User: The target is TusB, a sulfurtransferase complex subunit from an unclassified Nitrospirota bacterium: MRKVLYILSKGPAPLSDVLLPKEASPGKDISFLLIQDAVSLEQVPGAQTYALVDDVRARNVRTRFPTVSYRDMLRMIFDADAVIAL

The starting binder is a nanobody: QVQLQESGGGLVQAGGSLRLSCAASGTIDRVDVYGWYRQAPGKEREFVATIDLGRNTDYADSVKGRFTISRDNAKNTVYLQMNSLKPEDTAVYYCAVLLFSGTISLYWGQGTQVTVSS

Predicted complex (target, then binder):
């Protein structure tokens, strides 16, 4: 199983099918990590989406996604087979 | 571009020690995070240790108290001191570097074999 981590940093814009994977990617375990302005996003494709708590707090926003610490973010990055920063 | 070269691996008896080194070269202003990962035959790569610029460290539970990560910023080098080695520690050990300059860049070394005989 390949672990793929998408890191999103930009705020609200159509994130539709142009830049992000279609659902049901066989043989891949896909996660999304929201940092910077992307922590305010409300909809992201895929079930495994997390927001960096430092950026959520810095921007004084609310998120419906589970938050992760800076330390957890580093673990996610190093554990991934591929990291795609957008 | 960044290149990583691990060294210090080898064959050692259980209870012994090894020190791994990993030197980063190429176009580098600074390394933000160093990591060590390992992969045993037939298993997925697993986390061992990380150290950041502030020298904050993190370790896998299986190595806490036995392994120590450290960094020499002048040499762009990370070390892994491995004490009280067990046969379960047998794996290819990979160093990794993470740079936050402009974007997020992750580089991996080619790995060094550590074999712990019982």
């Amino acid at each position: 199983m390949r672990k793929v981590l998408y890191i999103l940093s930009k705020g609200p814009a159509p994130l539709s099918d142009v830049l992000l994977p279609k659902e049901a990617s066989p043989g891949k375990d896909i996660s999304f990590l929201l940092i910077q302005d992307a922590v305010s996003l409300e909809q992201v494709p895929g079930a495994q989406t997390y927001a960096l708590v430092d950026d959520v707090r810095a921007r004084n926003v609310r998120t419906r996604f589970p938050t992760v610490s800076y330390r957890d973010m580093l673990r996610m990055i190093f554990d991934a087979d591929a990291v795609i920063a957008l | 571009q960044v290149q990583l070269q691990e060294s210090g691996g080898g064959l050692v008896q259980a209870g012994g020690s090894l020190r791994l080194s990993c030197a980063a070269s190429g176009t580098i202003d600074r390394v933000d995070v160093y990591g060590w990962y390992r992969q045993a035959p037939g298993k997925e790569r697993e986390f061992v240790a990380t150290i950041d610029l502030g020298r904050n460290t993190d370790y896998a539970d299986s190595v806490k108290g036995r392994f120590t990560i450290s960094r020499d910023n002048a040499k762009n080098t990370v070390y892994l001191q491995m004490n009280s080695l067990k046969p379960e520690d047998t794996a290819v050990y990979y160093c990794a570097v993470l740079l936050f300059s402009g974007t997020i860049s992750l580089y991996w070394g080619q790995g060094t074999q550590v074999t712990v005989s019982s």

Where do they meet?

Advisor: Mainly on a helical stretch of the target. The binder's framework and CDR loops gather around target Phe78 and its hydrophobic neighbors, while binder Asp58 forms salt bridges with target Arg71 and Arg75. Numbering is sequential along each chain. All structures and outcomes here are computational predictions, not experimental measurements.

User: Is a design with alanine in place of binder Phe100 and tyrosine in place of Ile104 an improvement?

Advisor: No, it's a large predicted step backward. These CDR3 residues originally pack against target Tyr70 and Ile7, respectively. The variant has no reliable pose, so its contacts are unknown, but alanine probably cannot fill the ring's space.

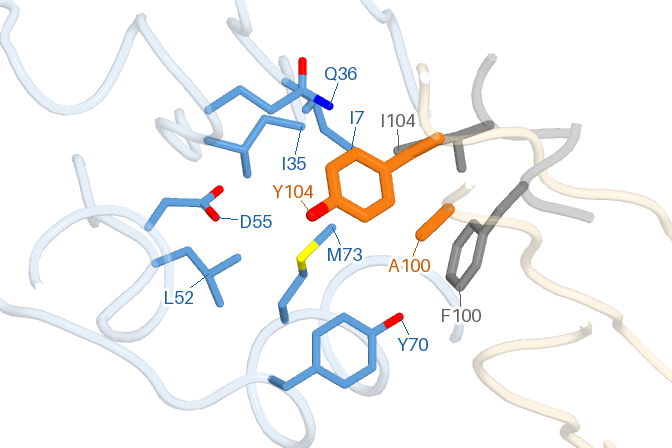
Ala100 and Tyr104 near target Ile7 and Tyr70, with old side chains gray, new ones orange and target residues blue. Only one of the repeated predictions is pictured each time, with dashes for its possible hydrogen bonds; some don't hold up in repeat predictions, and the text doesn't count them.

User: Weaker or stronger: arginine in place of Gly35 and methionine in place of Leu98?

Advisor: Much weaker, by prediction, with no settled pose. Gly35 in CDR1 grazes target Phe78, and Leu98 in CDR3 rests on target Ile77 and Phe78. A bulky, charged arginine may not fit there.

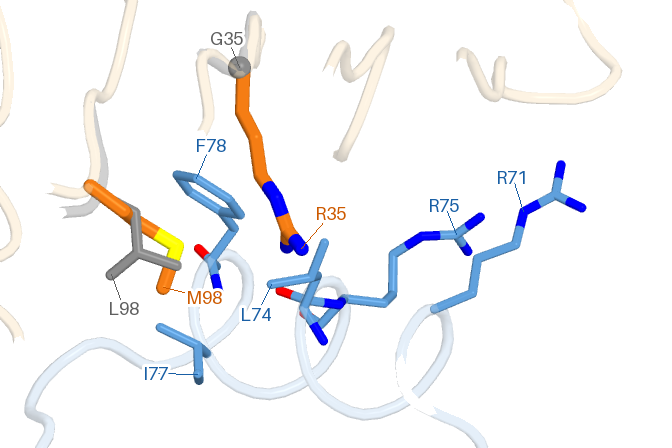
Arg35 and Met98 overlaid on the earlier pose, near target Ile77 and Phe78.

User: Would you expect isoleucine in place of Thr103 and tyrosine in place of Ile104 to loosen the hold?

Advisor: Yes, the modelled hold loosens sharply. Thr103 only brushes target Ala85, and Ile104 meets target Ile7. Both replacements are larger, but without a dependable pose the cause is unclear.

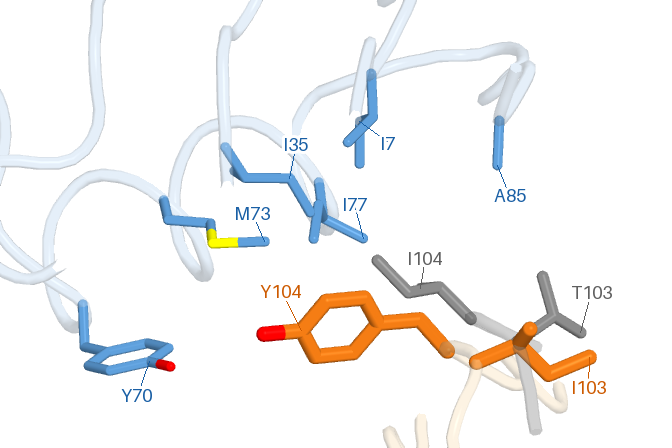
Ile103 and Tyr104 near target Ile7 and Ala85.

User: With tryptophan in place of Asp52 and isoleucine in place of Leu98, would binding remain the same?

Advisor: No, predicted binding falls steeply, and placement becomes uncertain. Asp52 in CDR2 skims target Tyr70. Tryptophan could crowd it, or isoleucine's different branching could spoil the fit against target Ile77 and Phe78.

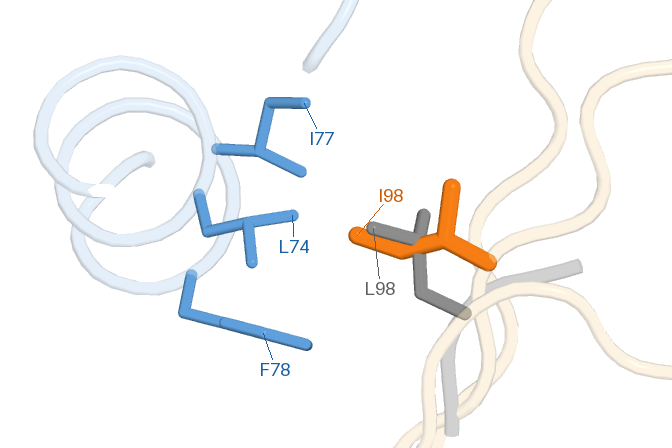
Ile98 near target Leu74, Ile77 and Phe78.

User: Does glutamate in place of Thr50, with tyrosine in place of Asp58, improve things?

Advisor: No, it's a major computed setback, with no trustworthy pose. These CDR2 mutations remove the charge that pairs with target Arg71 and Arg75, and add one where threonine lies against target Phe78. Either could be costly.

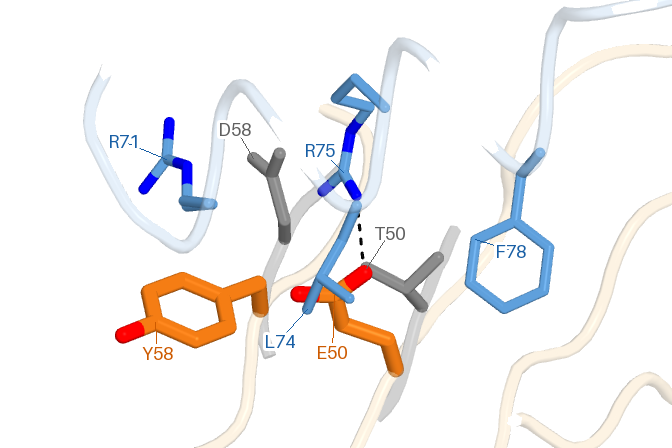
Glu50 and Tyr58 near target Arg71, Arg75 and Phe78.

User: Weaker or stronger: phenylalanine in place of Val33 and leucine in place of Phe100?

Advisor: Far weaker in the prediction, and the binder's position is unresolved. Val33 in CDR1 nestles against target Leu74 and Phe78, where a ring may be too big. Leucine also gives up the aromatic contact with target Tyr70.

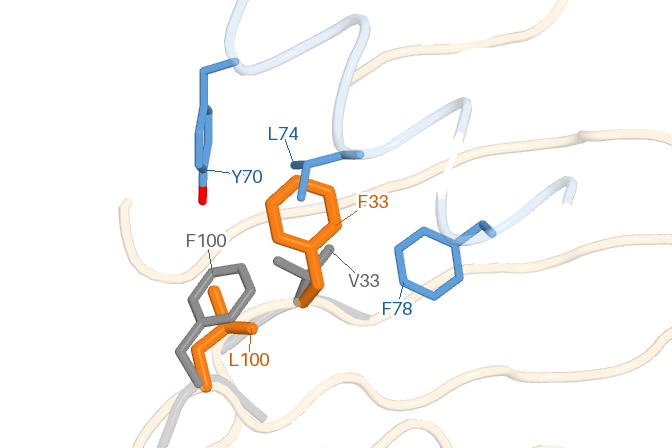
Phe33 and Leu100 overlaid on the earlier pose, near target Tyr70, Leu74 and Phe78.

User: Would histidine in place of Val33 and alanine in place of Val97 loosen the hold?

Advisor: Yes, it is predicted to loosen greatly, leaving no clear pose. Histidine brings polarity to target Leu74 and Phe78. Val97 makes no lasting target contact, though it may support CDR3.

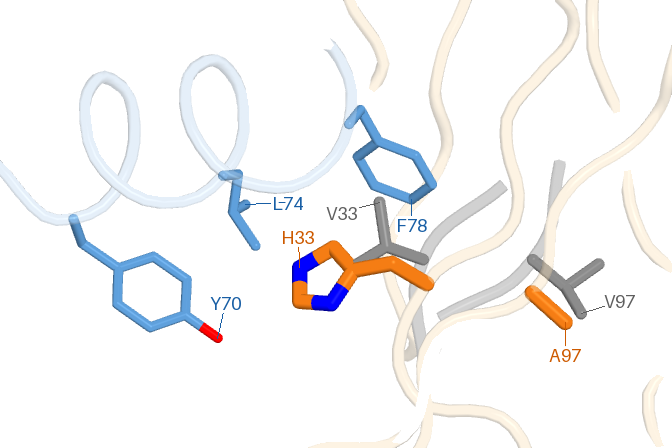
His33 and Ala97 with target Leu74 and Phe78.

User: Would binding stay the same with threonine in place of Val33 and glycine in place of Leu98?

Advisor: No, computed binding drops heavily, with no convincing pose. Threonine resembles valine but adds a hydroxyl, and glycine removes the side chain covering target Ile77 and Phe78. Both plausibly weaken hydrophobic packing.

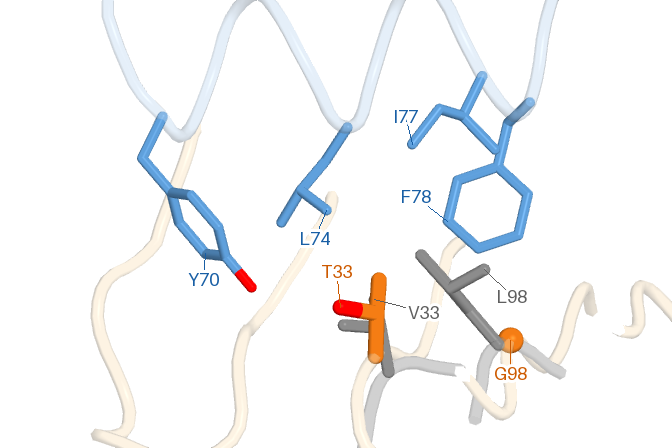
Thr33 and Gly98 near target Leu74, Ile77 and Phe78.

User: Is tyrosine in place of Ile104, with histidine in place of Leu106, an improvement?

Advisor: Yes, a predicted improvement, and it becomes the current lead. Tyr104 keeps the contact with target Ile7 and adds Ile35, Met73 and Ala85, apparently filling a broad hydrophobic patch. Position 106, also in CDR3, leaves target Phe78 for Ile77 and Val83.

The pose shifts too. Binder Val33 moves to target Tyr70, and framework Tyr37 trades its hydrogen bond with target Asp79 for one with the Arg71 backbone. Tyr104 fares badly in earlier pairings, so its value seems to depend on context.

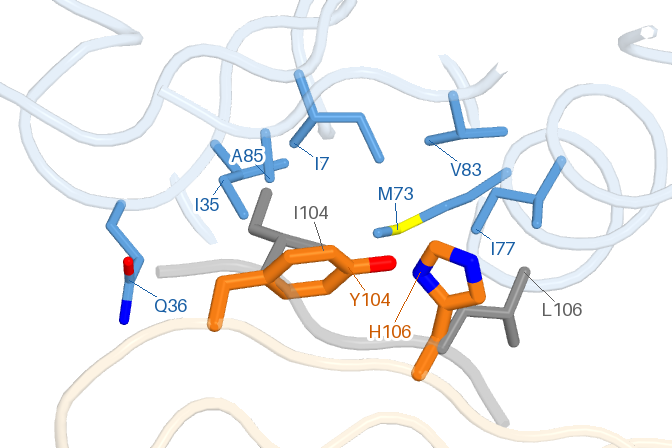
Tyr104 and His106 near target Ile7, Met73, Ile77 and Val83, with the old binder overlaid on the new pose.

User: Weaker or stronger than that: isoleucine in place of Ala96 and leucine in place of Tyr104?

Advisor: Stronger, as modelled, so both carry forward. At the base of CDR3, alanine hardly reaches target Leu74, whereas isoleucine packs against Leu74 and Phe78, probably filling a gap. Leu104 retains target Ile7, Ile35 and Met73 but loses Ala85, which binder Thr103 picks up. Binder Tyr37 loses its backbone bond. Neither mutation can take sole credit.

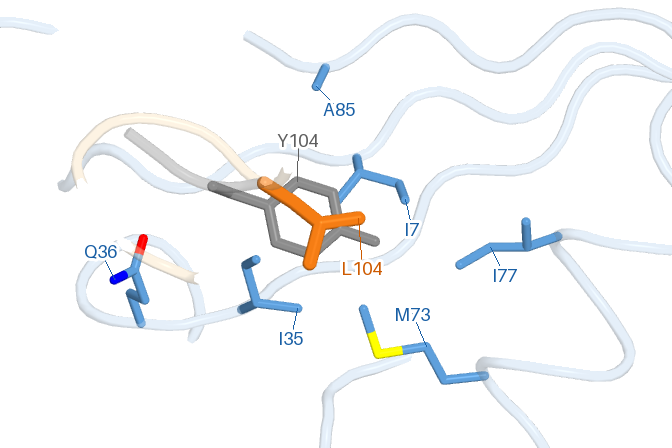
Leu104 near target Ile7, Ile35 and Met73.

User: Would phenylalanine in place of Tyr59 and tyrosine in place of Leu104 loosen the hold?

Advisor: No, the predicted hold tightens greatly, making this the current lead. Tyr104 regains target Ala85. Position 59 in CDR2 goes from grazing target Arg71 to hydrogen bonding with it through the binder's backbone, so any benefit from removing the hydroxyl is probably indirect. Binder Phe47 also gains packing on target Leu74, and Phe100 on target Ile35 and Gln36.

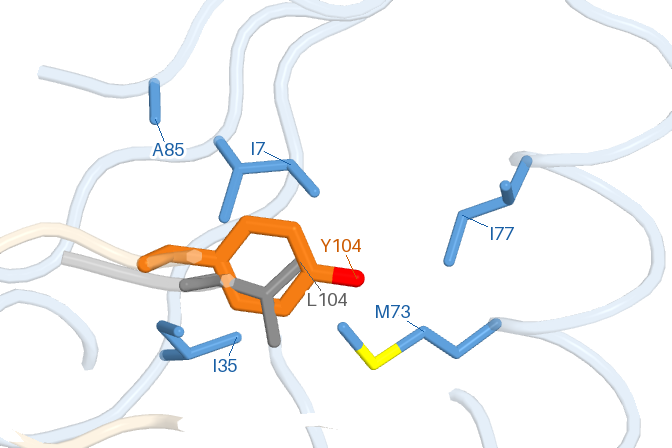
Tyr104 near target Ile7, Ile35, Met73 and Ala85.

User: With tyrosine in place of Arg30 and arginine in place of Tyr104, would binding remain the same?

Advisor: No, it is expected to decrease sharply. Position 30 in CDR1 loses a faint touch on target Gln36. Arg104 keeps none of tyrosine's contacts, and binder Thr103 leaves target Ala85. The hydrophobic patch seems inhospitable to a charge.

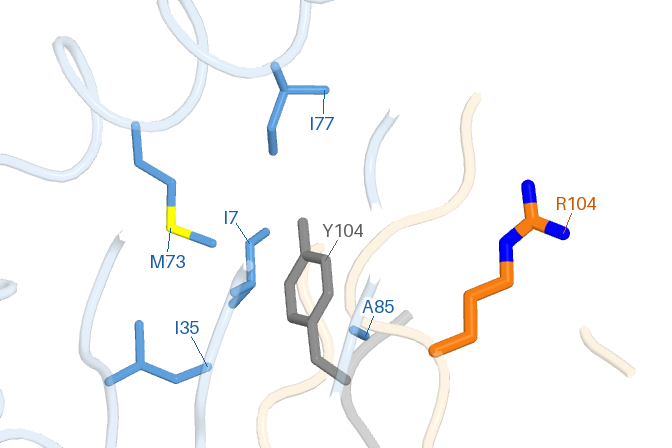
Arg104 with target Ile7, Ile35, Met73 and Ala85.

User: Does alanine in place of both Gly102 and His106 improve on the current lead?

Advisor: No, it's a big predicted step backward, without a secure pose. Alanine probably cannot span target Ile77 and Val83 as histidine does. Gly102 only brushes target Ser9, but its flexibility may help CDR3 turn.

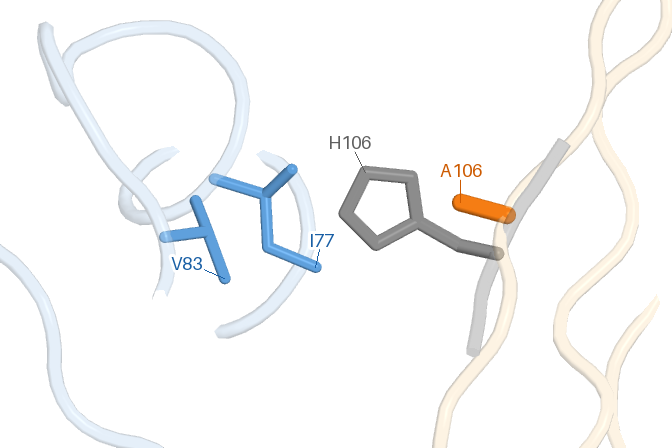
Ala106 near target Ile77 and Val83.

User: Weaker or stronger: asparagine in place of Thr50 and glycine in place of Asp52?

Advisor: Much weaker, computationally, and the pose is in doubt. Both original residues now lean on target Tyr70. Glycine removes a negative charge close to target Asp54, but lost packing may outweigh that relief.

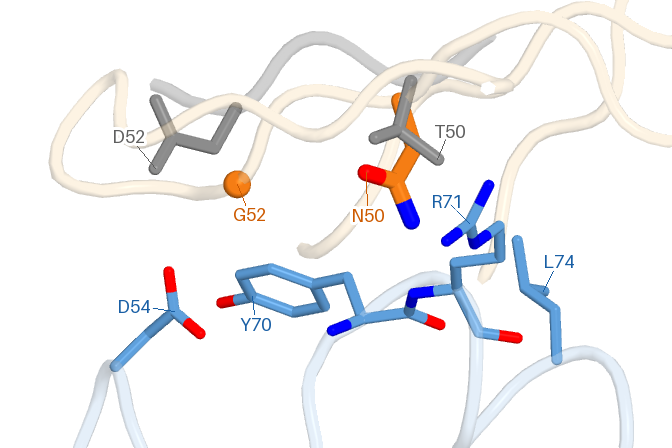
Asn50 and Gly52 near target Asp54 and Tyr70.

User: Would alanine in place of Ile96 and glutamate in place of Tyr104 loosen the hold?

Advisor: Yes, drastically in the prediction, with no firm placement. Alanine likely reopens the gap beside target Leu74 and Phe78, while glutamate offers a charge to the nonpolar patch around target Ile7 and Met73.

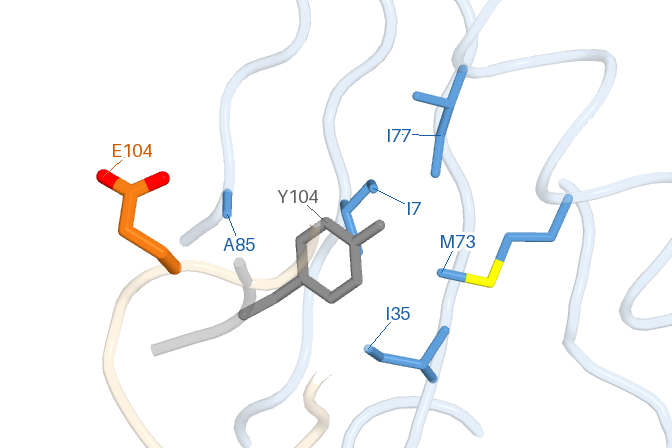
Glu104 near target Ile7, Ile35 and Met73.

User: Would binding hold steady with tyrosine in place of Asp52 and glutamine in place of Phe100?

Advisor: No, modelled binding falls a long way, and no reliable pose emerges. Phe100 sits among target Ile35, Gln36, Leu52, Tyr70 and Met73, a mostly hydrophobic pocket that glutamine probably fills poorly. Binder Tyr52 might also crowd target Tyr70.

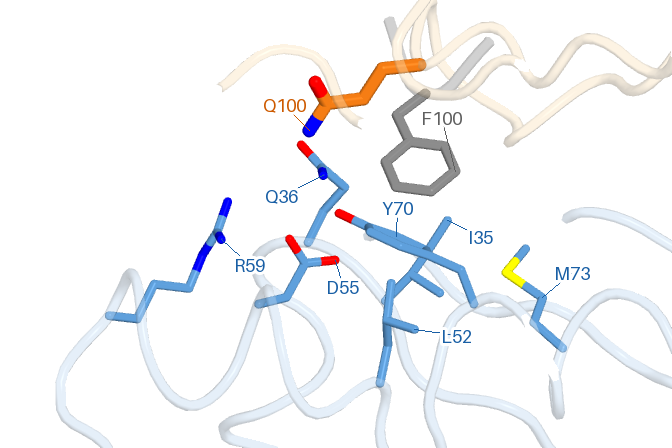
Gln100 overlaid on the earlier pose, near target Ile35, Leu52, Tyr70 and Met73.

User: Is aspartate in place of Leu98, with leucine in place of Tyr104, an improvement?

Advisor: No, it's a severe predicted setback, with uncertain placement. Leu98 now covers target Met73 and Leu74, where burying a charge should be costly. Leu104 is tolerated in an earlier lead, making aspartate the likelier cause.

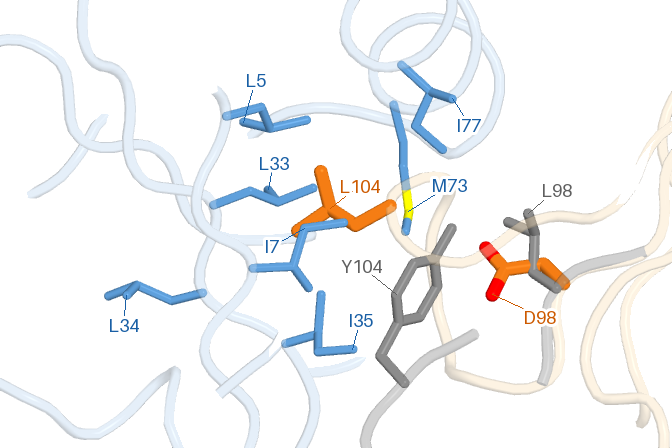
Asp98 and Leu104 overlaid on the earlier pose, near target Ile7, Ile35 and Met73.

User: Weaker or stronger: glutamate in place of Gly102 and histidine in place of Tyr104?

Advisor: Far weaker, by prediction, with no dependable pose. Glutamate may strain the binder's loop near target Ser9, and histidine offers a smaller, more polar ring to tyrosine's hydrophobic patch.

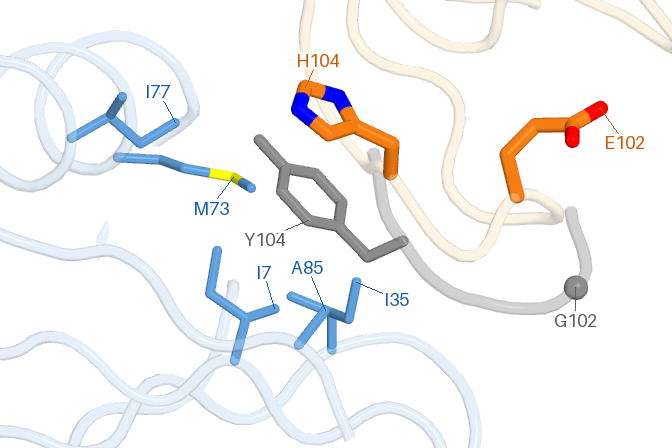
Glu102 and His104 overlaid on the earlier pose, near target Ile7, Met73 and Ala85.

User: Would tyrosine in place of Phe59 and leucine in place of His106 loosen the hold?

Advisor: Yes, the computed hold loosens greatly. Tyr59 loses the backbone bond to target Arg71, and Leu106 meets target Leu74 and Phe78 instead of Ile77 and Val83. Binder Tyr104 slides into the vacated spot, leaving target Ile35, and Phe100 loses target Leu52. His106 may help keep CDR3 aligned, though its effect is not isolated.

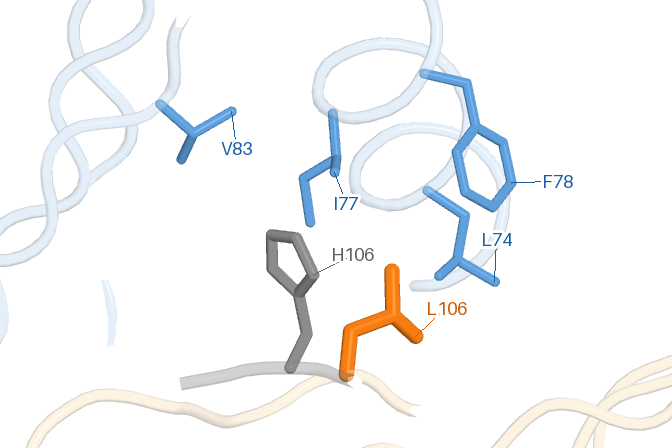
Leu106 with target Leu74, Ile77, Phe78 and Val83.

User: Which design is best overall?

Advisor: The one carrying Phe59, Ile96, Tyr104 and His106, with a confidently modelled interface and far better predicted binding than the start: QVQLQESGGGLVQAGGSLRLSCAASGTIDRVDVYGWYRQAPGKEREFVATIDLGRNTDFADSVKGRFTISRDNAKNTVYLQMNSLKPEDTAVYYCIVLLFSGTYSHYWGQGTQVTVSS

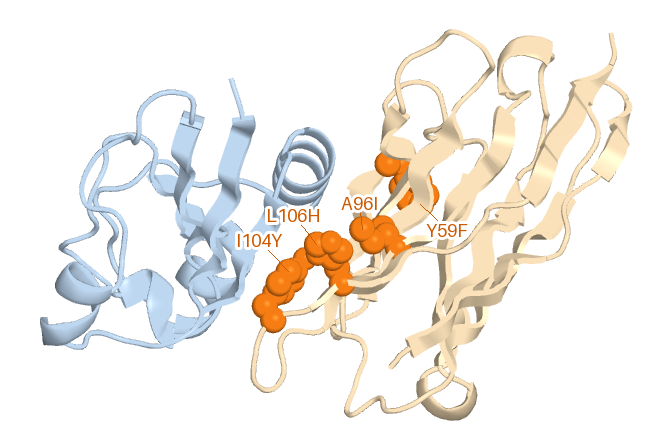
The whole final complex, with the target pale blue, the binder pale orange and side chains that differ from the start as orange spheres.

User: What does this target want from a binder?

Advisor: The predictions favor broad hydrophobic coverage by CDR3: phenylalanine at 100 in the pocket by target Tyr70 and Met73, tyrosine at 104 across target Ile7, Ile35, Met73 and Ala85, and histidine at 106 against target Ile77 and Val83. Aliphatic Ile96 and Leu98 cover target Leu74, while framework Tyr37 and Arg45 meet target Phe78. Compact residues at binder positions 33, 50 and 52 rest on target Tyr70, and target Arg71 takes a salt bridge from Asp58 and a backbone hydrogen bond from Phe59.

They disfavor charges at binder positions 98 and 104, smaller side chains at 100 and 106, and replacing Gly102. Every design changes a pair of residues, so these preferences are inferences that may hold only in combination.